Client: The target is a Sel1 repeat family protein from Campylobacter concisus: MALANFIQEELGDEVQSFAINNTLCNKKYAPGCYNVGWMIERTGGDIGEMMEYYERSCKLGYVGGCARAAWLYEGNFNENRYEQVKKDAKKAKQMRKKACELGDKQSC

The starting design is a minibinder: SDSELLQRFMEFFINATPEQLEEFADLFEGLTPEQREEVFDYVRENPDATLDDVIDFMIEVLN

Co-folded model of the target and the binder:
């Protein structure tokens, strides 16, 4: 896991963590993209941006991004905050297939 | 609030060029906790400040 996930209890650490992970994402480090998506999610940020980062993480080869995006596209959530994610079984299957190829047996 | 401030930094970073983002991260890492609070106060007091304005402010703080 990236160093930035270790530093999250104070506002300054969160600001720095976001900057670092987005920099890593821009450099094609897939877990960085996942971490940005997760930070957007847990702070209640824009759902569209959250989905873009998870999908980018998946495309770059991080299984966690694939599994999270697939879960969201499958509509398996009970929380109202995710209602803006339009269910898309086709995208979910593509992401589950990618996750399976990356080693996630539950996605197979 | 701290949540609103964090969201404002998130918007700065999502829209930033790679160069702006790296420069911010490098400068911010070098700030003490007290200097980081000065940056947060600056951002709170200046709702129209851009990321470049924040970067310039941090350079000033380090000088």
């Amino acid at each position: 896991m990236a160093l930035a996930n270790f530093i999250q209890e104070e506002l300054g650490d969160e600001v720095q963590s976001f900057a670092i992970n987005n920099t890593l994402c821009n450099k094609k480090y897939a877990p960085g993209c996942y971490n940005v998506g997760w930070m957007i999610e847990r702070t209640g940020g824009d759902i569209g941006e959250m989905m873009e980062y998870y999908e980018r993480s998946c495309k770059l080869g991080y299984v966690g991004g694939c599994a999270r995006a697939a879960w969201l596209y499958e509509g398996n959530f009970n929380e109202n905050r995710y209602e803006q994610v339009k269910k898309d079984a086709k995208k979910a299957k593509q992401m589950r297939k990618k996750a399976c190829e990356l080693g996630d047996k539950q996605s197979c | 609030s701290d949540s609103e401030l964090l969201q404002r930094f998130m918007e700065f970073f999502i829209n930033a060029t790679p160069e702006q983002l790296e420069e911010f991260a490098d400068l911010f890492e070098g700030l003490t906790p007290e200097q980081r609070e000065e940056v947060f106060d600056y951002v709170r007091e200046n709702p129209d400040a851009t990321l470049d304005d924040v970067i310039d402010f941090m350079i000033e703080v380090l000088n």

Where do they meet?

Consultant: The binder's three helices cover a mostly helical site. Target Leu11, Val15, Phe18, Ala19 and Ile40 offer nonpolar surface, with Asp13, Gln16, Asn22, Lys27 and Glu49 supplying polar groups. All structures and outcomes here are computer predictions, with no binding measurements behind them. Each trial is compared with the parent sequence, the best design up to that point.

Client: How does the binder's Phe24Tyr variant compare with the parent sequence?

Consultant: It falls short in predicted affinity. Phe24, in helix 2, rests against target Val15, while the variant cannot be placed reliably. Tyrosine's added hydroxyl probably suits this greasy spot poorly.

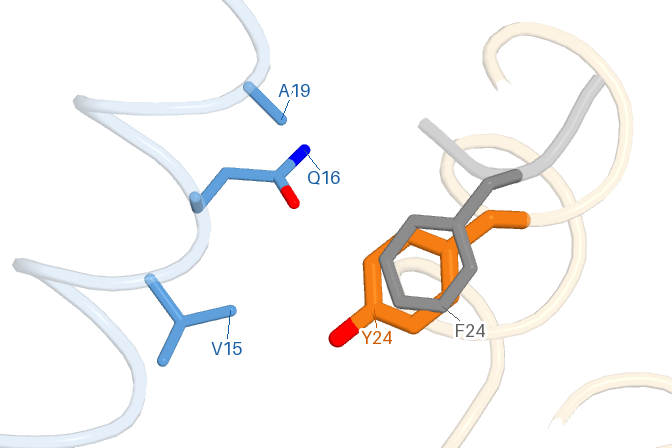
Phe24Tyr near target Val15, Gln16 and Ala19, with the old side chain gray, the new one orange and target residues blue. In every panel, a dashed line is a polar contact in that particular model; the text follows the consensus of the predictions, so the two can differ.

Client: Does Phe40Leu weaken or strengthen the grip?

Consultant: It weakens the predicted grip greatly. Phe40, in helix 3, covers target Leu11, Gly12 and Val15; with leucine, no dependable binding arrangement emerges. Glycine leaves an open patch on a helix, which a broad ring may fill better than a smaller, branched side chain.

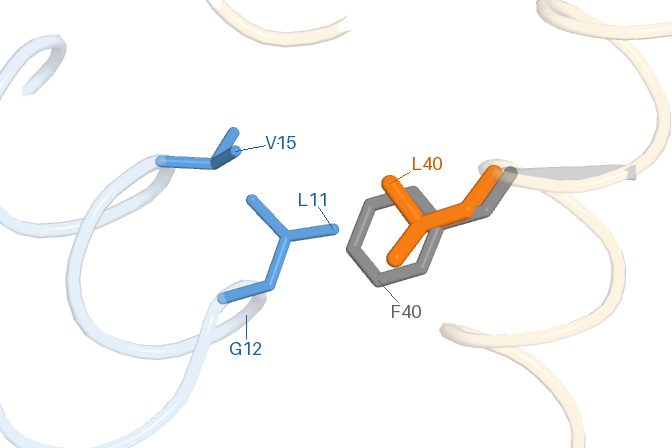
Phe40Leu, overlaid on the parent pose, with target Leu11, Gly12 and Val15.

Client: What does Glu22Ser do to binding?

Consultant: It weakens predicted binding. Glu22, in helix 2, lies against target Thr23 and forms a salt bridge with target Lys27. The variant's placement is uncertain, but serine, short and neutral, presumably cannot replace that charge pair.

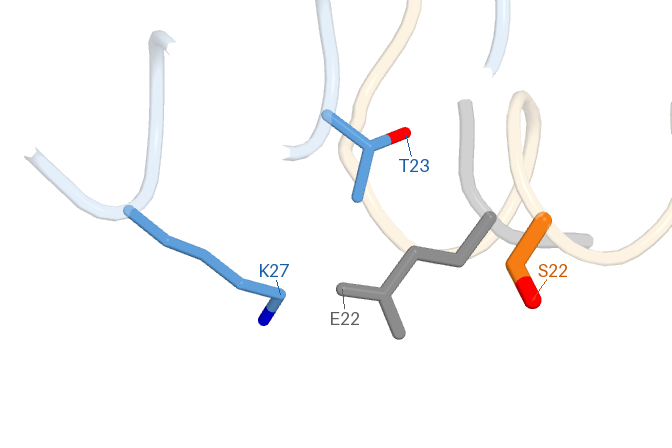
Glu22Ser with target Thr23 and Lys27.

Client: Would Glu37Gln bind less well than the parent sequence?

Consultant: No, it is predicted to bind better. Glu37, in helix 3, has no lasting contact with the target, whereas glutamine settles against target Gln8. Shedding a negative charge may also help near this acidic stretch of the target. The edit joins the parent sequence.

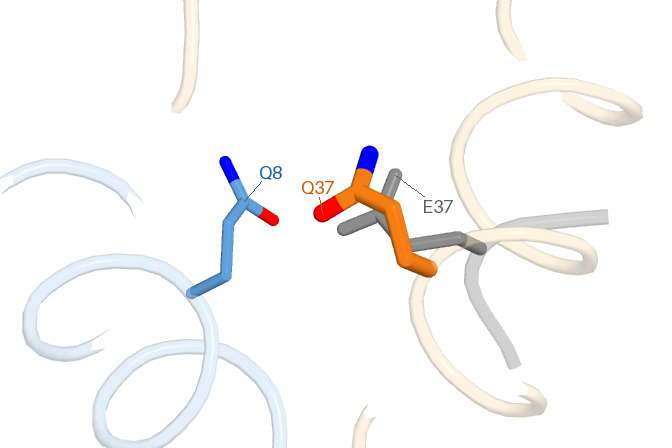
Glu37Gln with target Gln8.

Client: Does Ala25Ile improve, impair or maintain binding?

Consultant: The prediction is severe impairment. Ala25, in helix 2, shares a backbone hydrogen bond with target Gln16, and the isoleucine variant finds no trustworthy fit. The helices probably approach too closely here for a bulky, branched side chain.

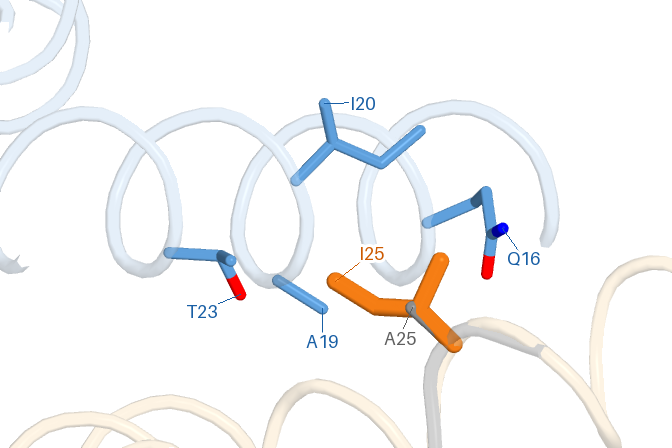
Ala25Ile, overlaid on the parent pose, with target Gln16, Ala19, Ile20 and Thr23.

Client: What is your best estimate for Arg36Gln?

Consultant: It weakens binding greatly, by this estimate. Arg36, in helix 3, forms a salt bridge with target Asp13, while glutamine only grazes target Gln8 and Gly12. Binder Glu22 also loses target Thr23 and Lys27. Binder Leu6 gains contact with target Thr43, and binder Gln7 a hydrogen bond to the target's Gly44 backbone, so the binder may shift toward that loop at the cost of both salt bridges.

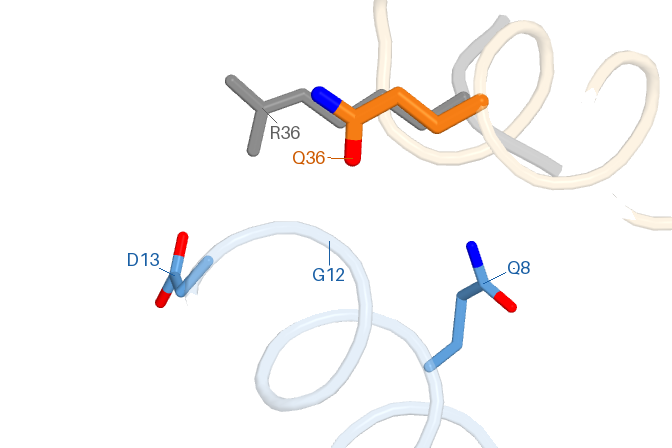
Arg36Gln with target Gln8, Gly12 and Asp13.

Client: How does Asp2Asn compare with the parent sequence?

Consultant: It outperforms the parent in predicted affinity and is carried forward. Asp2, at the start of helix 1, touches target Leu11 and hydrogen-bonds to target Gln8. Asparagine keeps only the Leu11 contact, and binder Leu21 loses target Ala19. These contacts do not explain the gain.

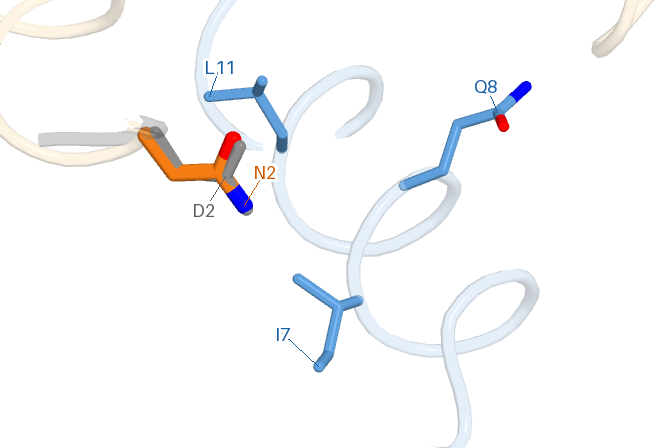
Asp2Asn with target Ile7, Gln8 and Leu11.

Client: On this parent, does Ala25Ile weaken or strengthen the grip?

Consultant: It sharply weakens the modelled grip. Alanine still has its backbone hydrogen bond with target Gln16, and isoleucine again leaves the binder's position unresolved, consistent with crowding.

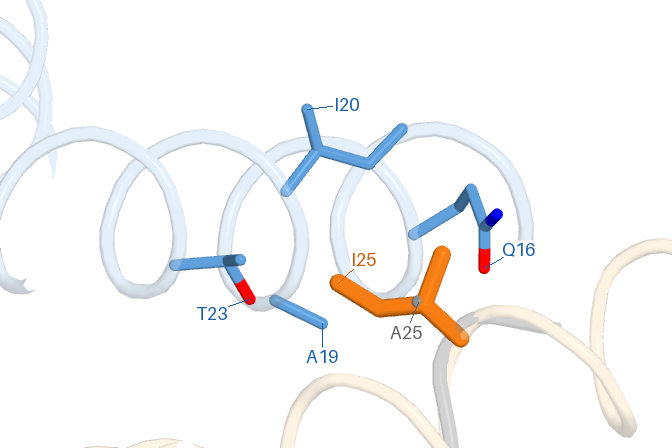
Ala25Ile, superimposed on the parent pose, beside target Gln16, Ala19, Ile20 and Thr23.

Client: What does Arg36Tyr do to binding?

Consultant: It weakens predicted binding greatly. In this parent, Arg36 only brushes target Gly12 and Asp13, and the tyrosine variant has no reliable placement. Both replacements remove a positive charge, so attraction to the acidic surface may matter even without a steady salt bridge.

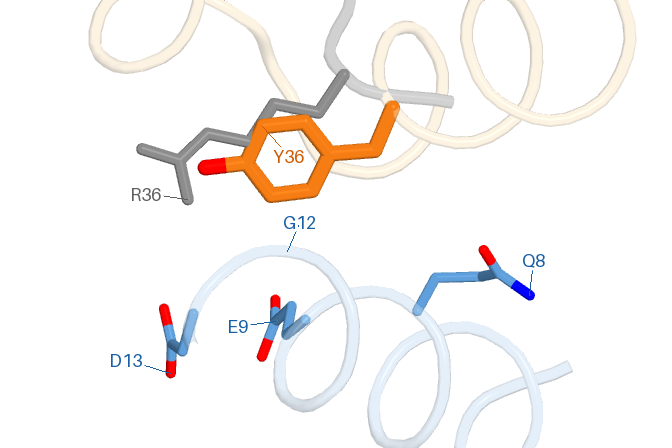
Arg36Tyr with target Gln8, Glu9, Gly12 and Asp13.

Client: Would Phe24Met bind less well than the parent sequence?

Consultant: Yes, far less well in the prediction. Phe24 leans on target Val15, while methionine yields no convincing complex. Together with the tyrosine result, this suggests the position needs a ring that is both rigid and wholly nonpolar.

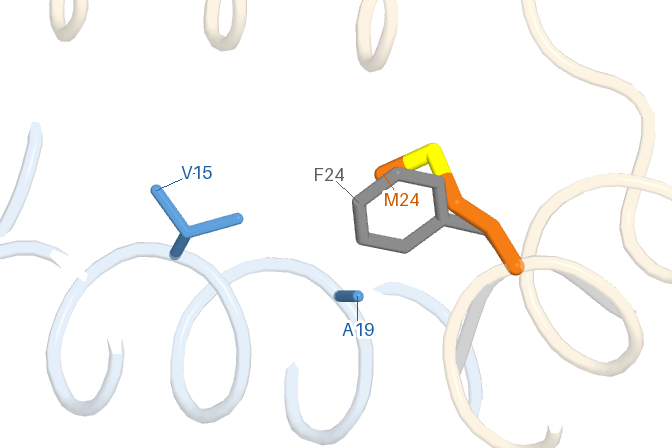
Phe24Met, overlaid on the parent pose, with target Val15 and Ala19.

Client: Does Glu29Asp improve, impair or maintain binding?

Consultant: It likely impairs it greatly, as modelled. Both side chains, in helix 2, make only glancing contact with target Gln16, yet binder Leu5 loses target Leu11 and binder Met10 loses target Thr43. Aspartate favors helices less than glutamate and might disturb the binder's shape, but the local contacts offer no explanation.

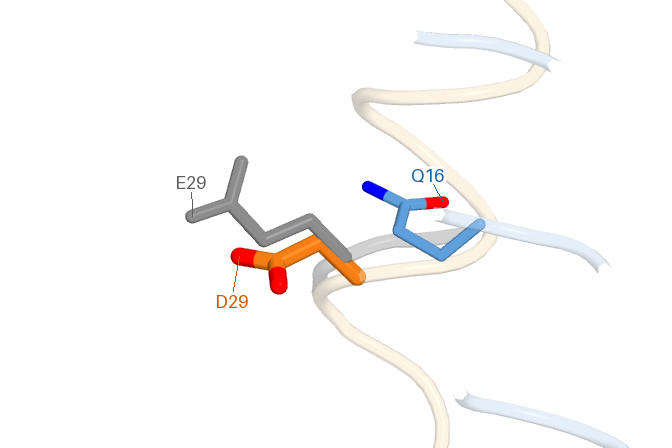
Glu29Asp with target Gln16.

Client: What is your best estimate for Phe13Leu?

Consultant: It strengthens binding, by this estimate, and is kept. Phe13, in helix 1, contacts target Val15, Phe18 and Ala19, with a backbone hydrogen bond to target Asn22. Leucine retains all but Val15. Binder Leu21 gains target Ala19 and Thr23, and binder Asn2 a hydrogen bond to target Gln8, so the smaller side chain may let the binder sit more snugly.

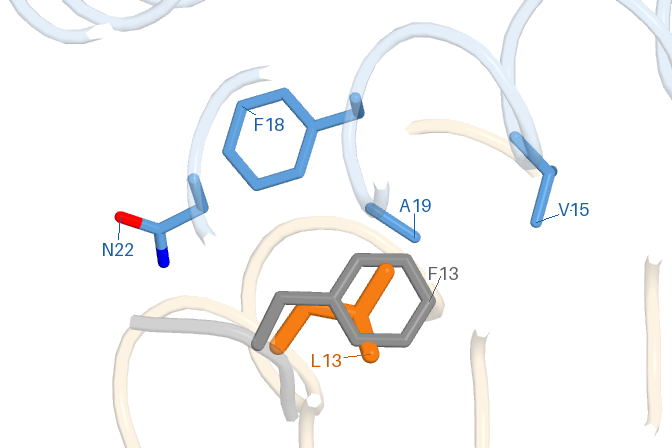
Phe13Leu with target Val15, Phe18, Ala19 and Asn22.

Client: How does Ile14Ala compare with the parent sequence?

Consultant: It falls far short in predicted affinity. Ile14, in helix 1, nestles against target Phe18, Ile40 and Glu49; alanine merely skims target Lys27. Hydrogen bonds from binder Asn2 to target Gln8 and binder Gln7 to target Thr43 vanish, as does binder Glu22's salt bridge. Isoleucine's nonpolar bulk seems to hold the whole interface in register.

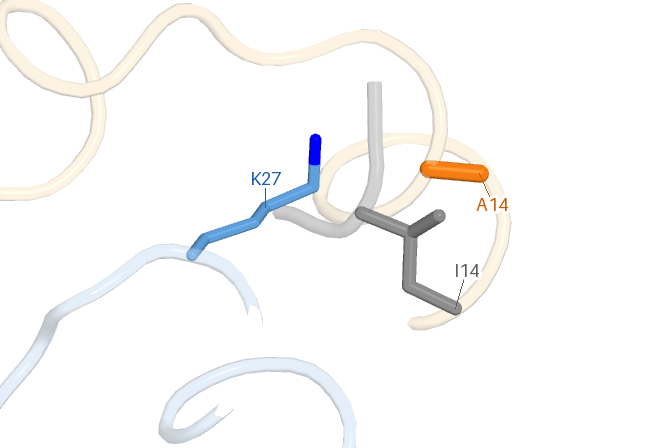
Ile14Ala, with the parent binder overlaid on the new pose, beside target Lys27.

Client: Does Pro18Leu weaken or strengthen the grip?

Consultant: It weakens the computed grip greatly. Pro18, in helix 2, has only faint contact with target Asn26, and the variant's pose is uncertain. So light a contact explains little; proline's rigid backbone may help set the start of the helix.

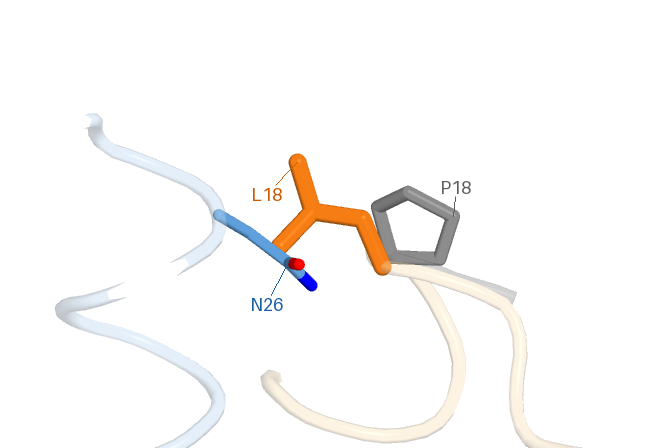
Pro18Leu, overlaid on the parent pose, with target Asn26.

Client: What does Ala25Ile do now that the parent carries Leu13?

Consultant: It still weakens predicted binding greatly. The parent retains Ala25's backbone hydrogen bond with target Gln16, while the variant has no settled position. A smaller residue at binder position 13 apparently makes no room here.

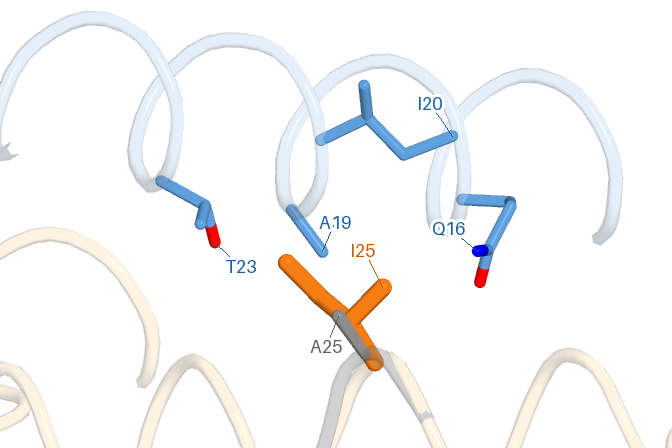
Ala25Ile, laid over the parent pose, near target Gln16, Ala19, Ile20 and Thr23.

Client: Would Leu21Gly bind less well than the parent sequence?

Consultant: No, it is expected to bind better, and it is carried forward. Leu21, in helix 2, contacts target Ala19, Asn22 and Thr23, while glycine hardly reaches Thr23. Binder Pro18, however, now rests against target Asn26. Removing the side chain may let this end of the helix draw closer, outweighing the lost contacts.

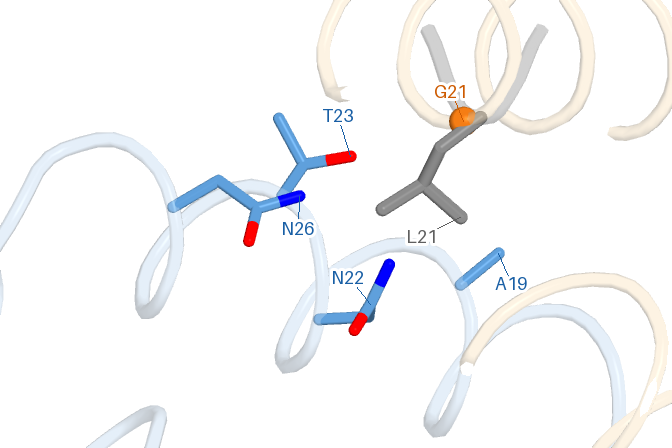
Leu21Gly with target Ala19, Asn22, Thr23 and Asn26.

Client: Does Asn2Asp improve, impair or maintain binding?

Consultant: It likely maintains predicted binding, and the parent keeps Asn2. Both residues touch target Leu11. Since reversing the earlier edit makes little difference, asparagine's advantage appears to depend on the surrounding sequence.

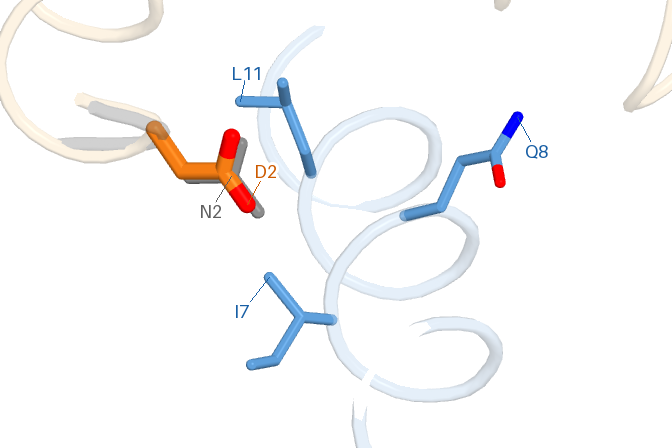
Asn2Asp with target Ile7, Gln8 and Leu11.

Client: Which design is best overall?

Consultant: The one carrying Asp2Asn/Phe13Leu/Leu21Gly/Glu37Gln, which has a confidently modelled interface and is predicted to bind far better than the starting design.

Its sequence is: SNSELLQRFMEFLINATPEQGEEFADLFEGLTPEQRQEVFDYVRENPDATLDDVIDFMIEVLN

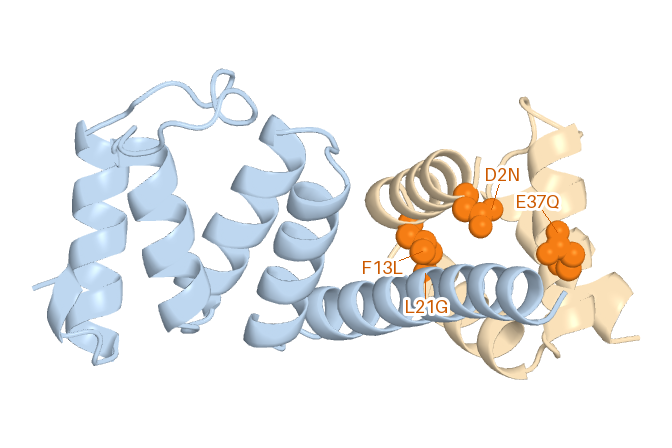
The final complex, with the target pale blue, the binder pale orange and side chains that differ from the start as orange spheres.

Client: What does this target want from a binder?

Consultant: The predictions favor broad nonpolar coverage from target Leu11 through Ala19 and across to Ile40. On the binder, that means phenylalanine at 24 and 40, the bulk of isoleucine at 14, and leucine over phenylalanine at 13. Binder Leu6, Phe9, Met10 and Phe28 also line this surface, though no trial tests them.

Where binder helix 2 meets the target, they favor small residues, Gly21 and Ala25, with Pro18 and Glu29 retained. At the edges, they favor binder Glu22 opposite target Lys27, binder Arg36 near target Asp13, and neutral Gln37 beside target Gln8. Binder position 2 accepts asparagine or aspartate in the final design.

By these predictions, the changes to avoid in the binder are adding bulk at 25, shrinking 14 or 40, swapping the ring at 24 for a more polar or flexible side chain, replacing Pro18, shortening Glu29, and removing the charge at 22 or 36.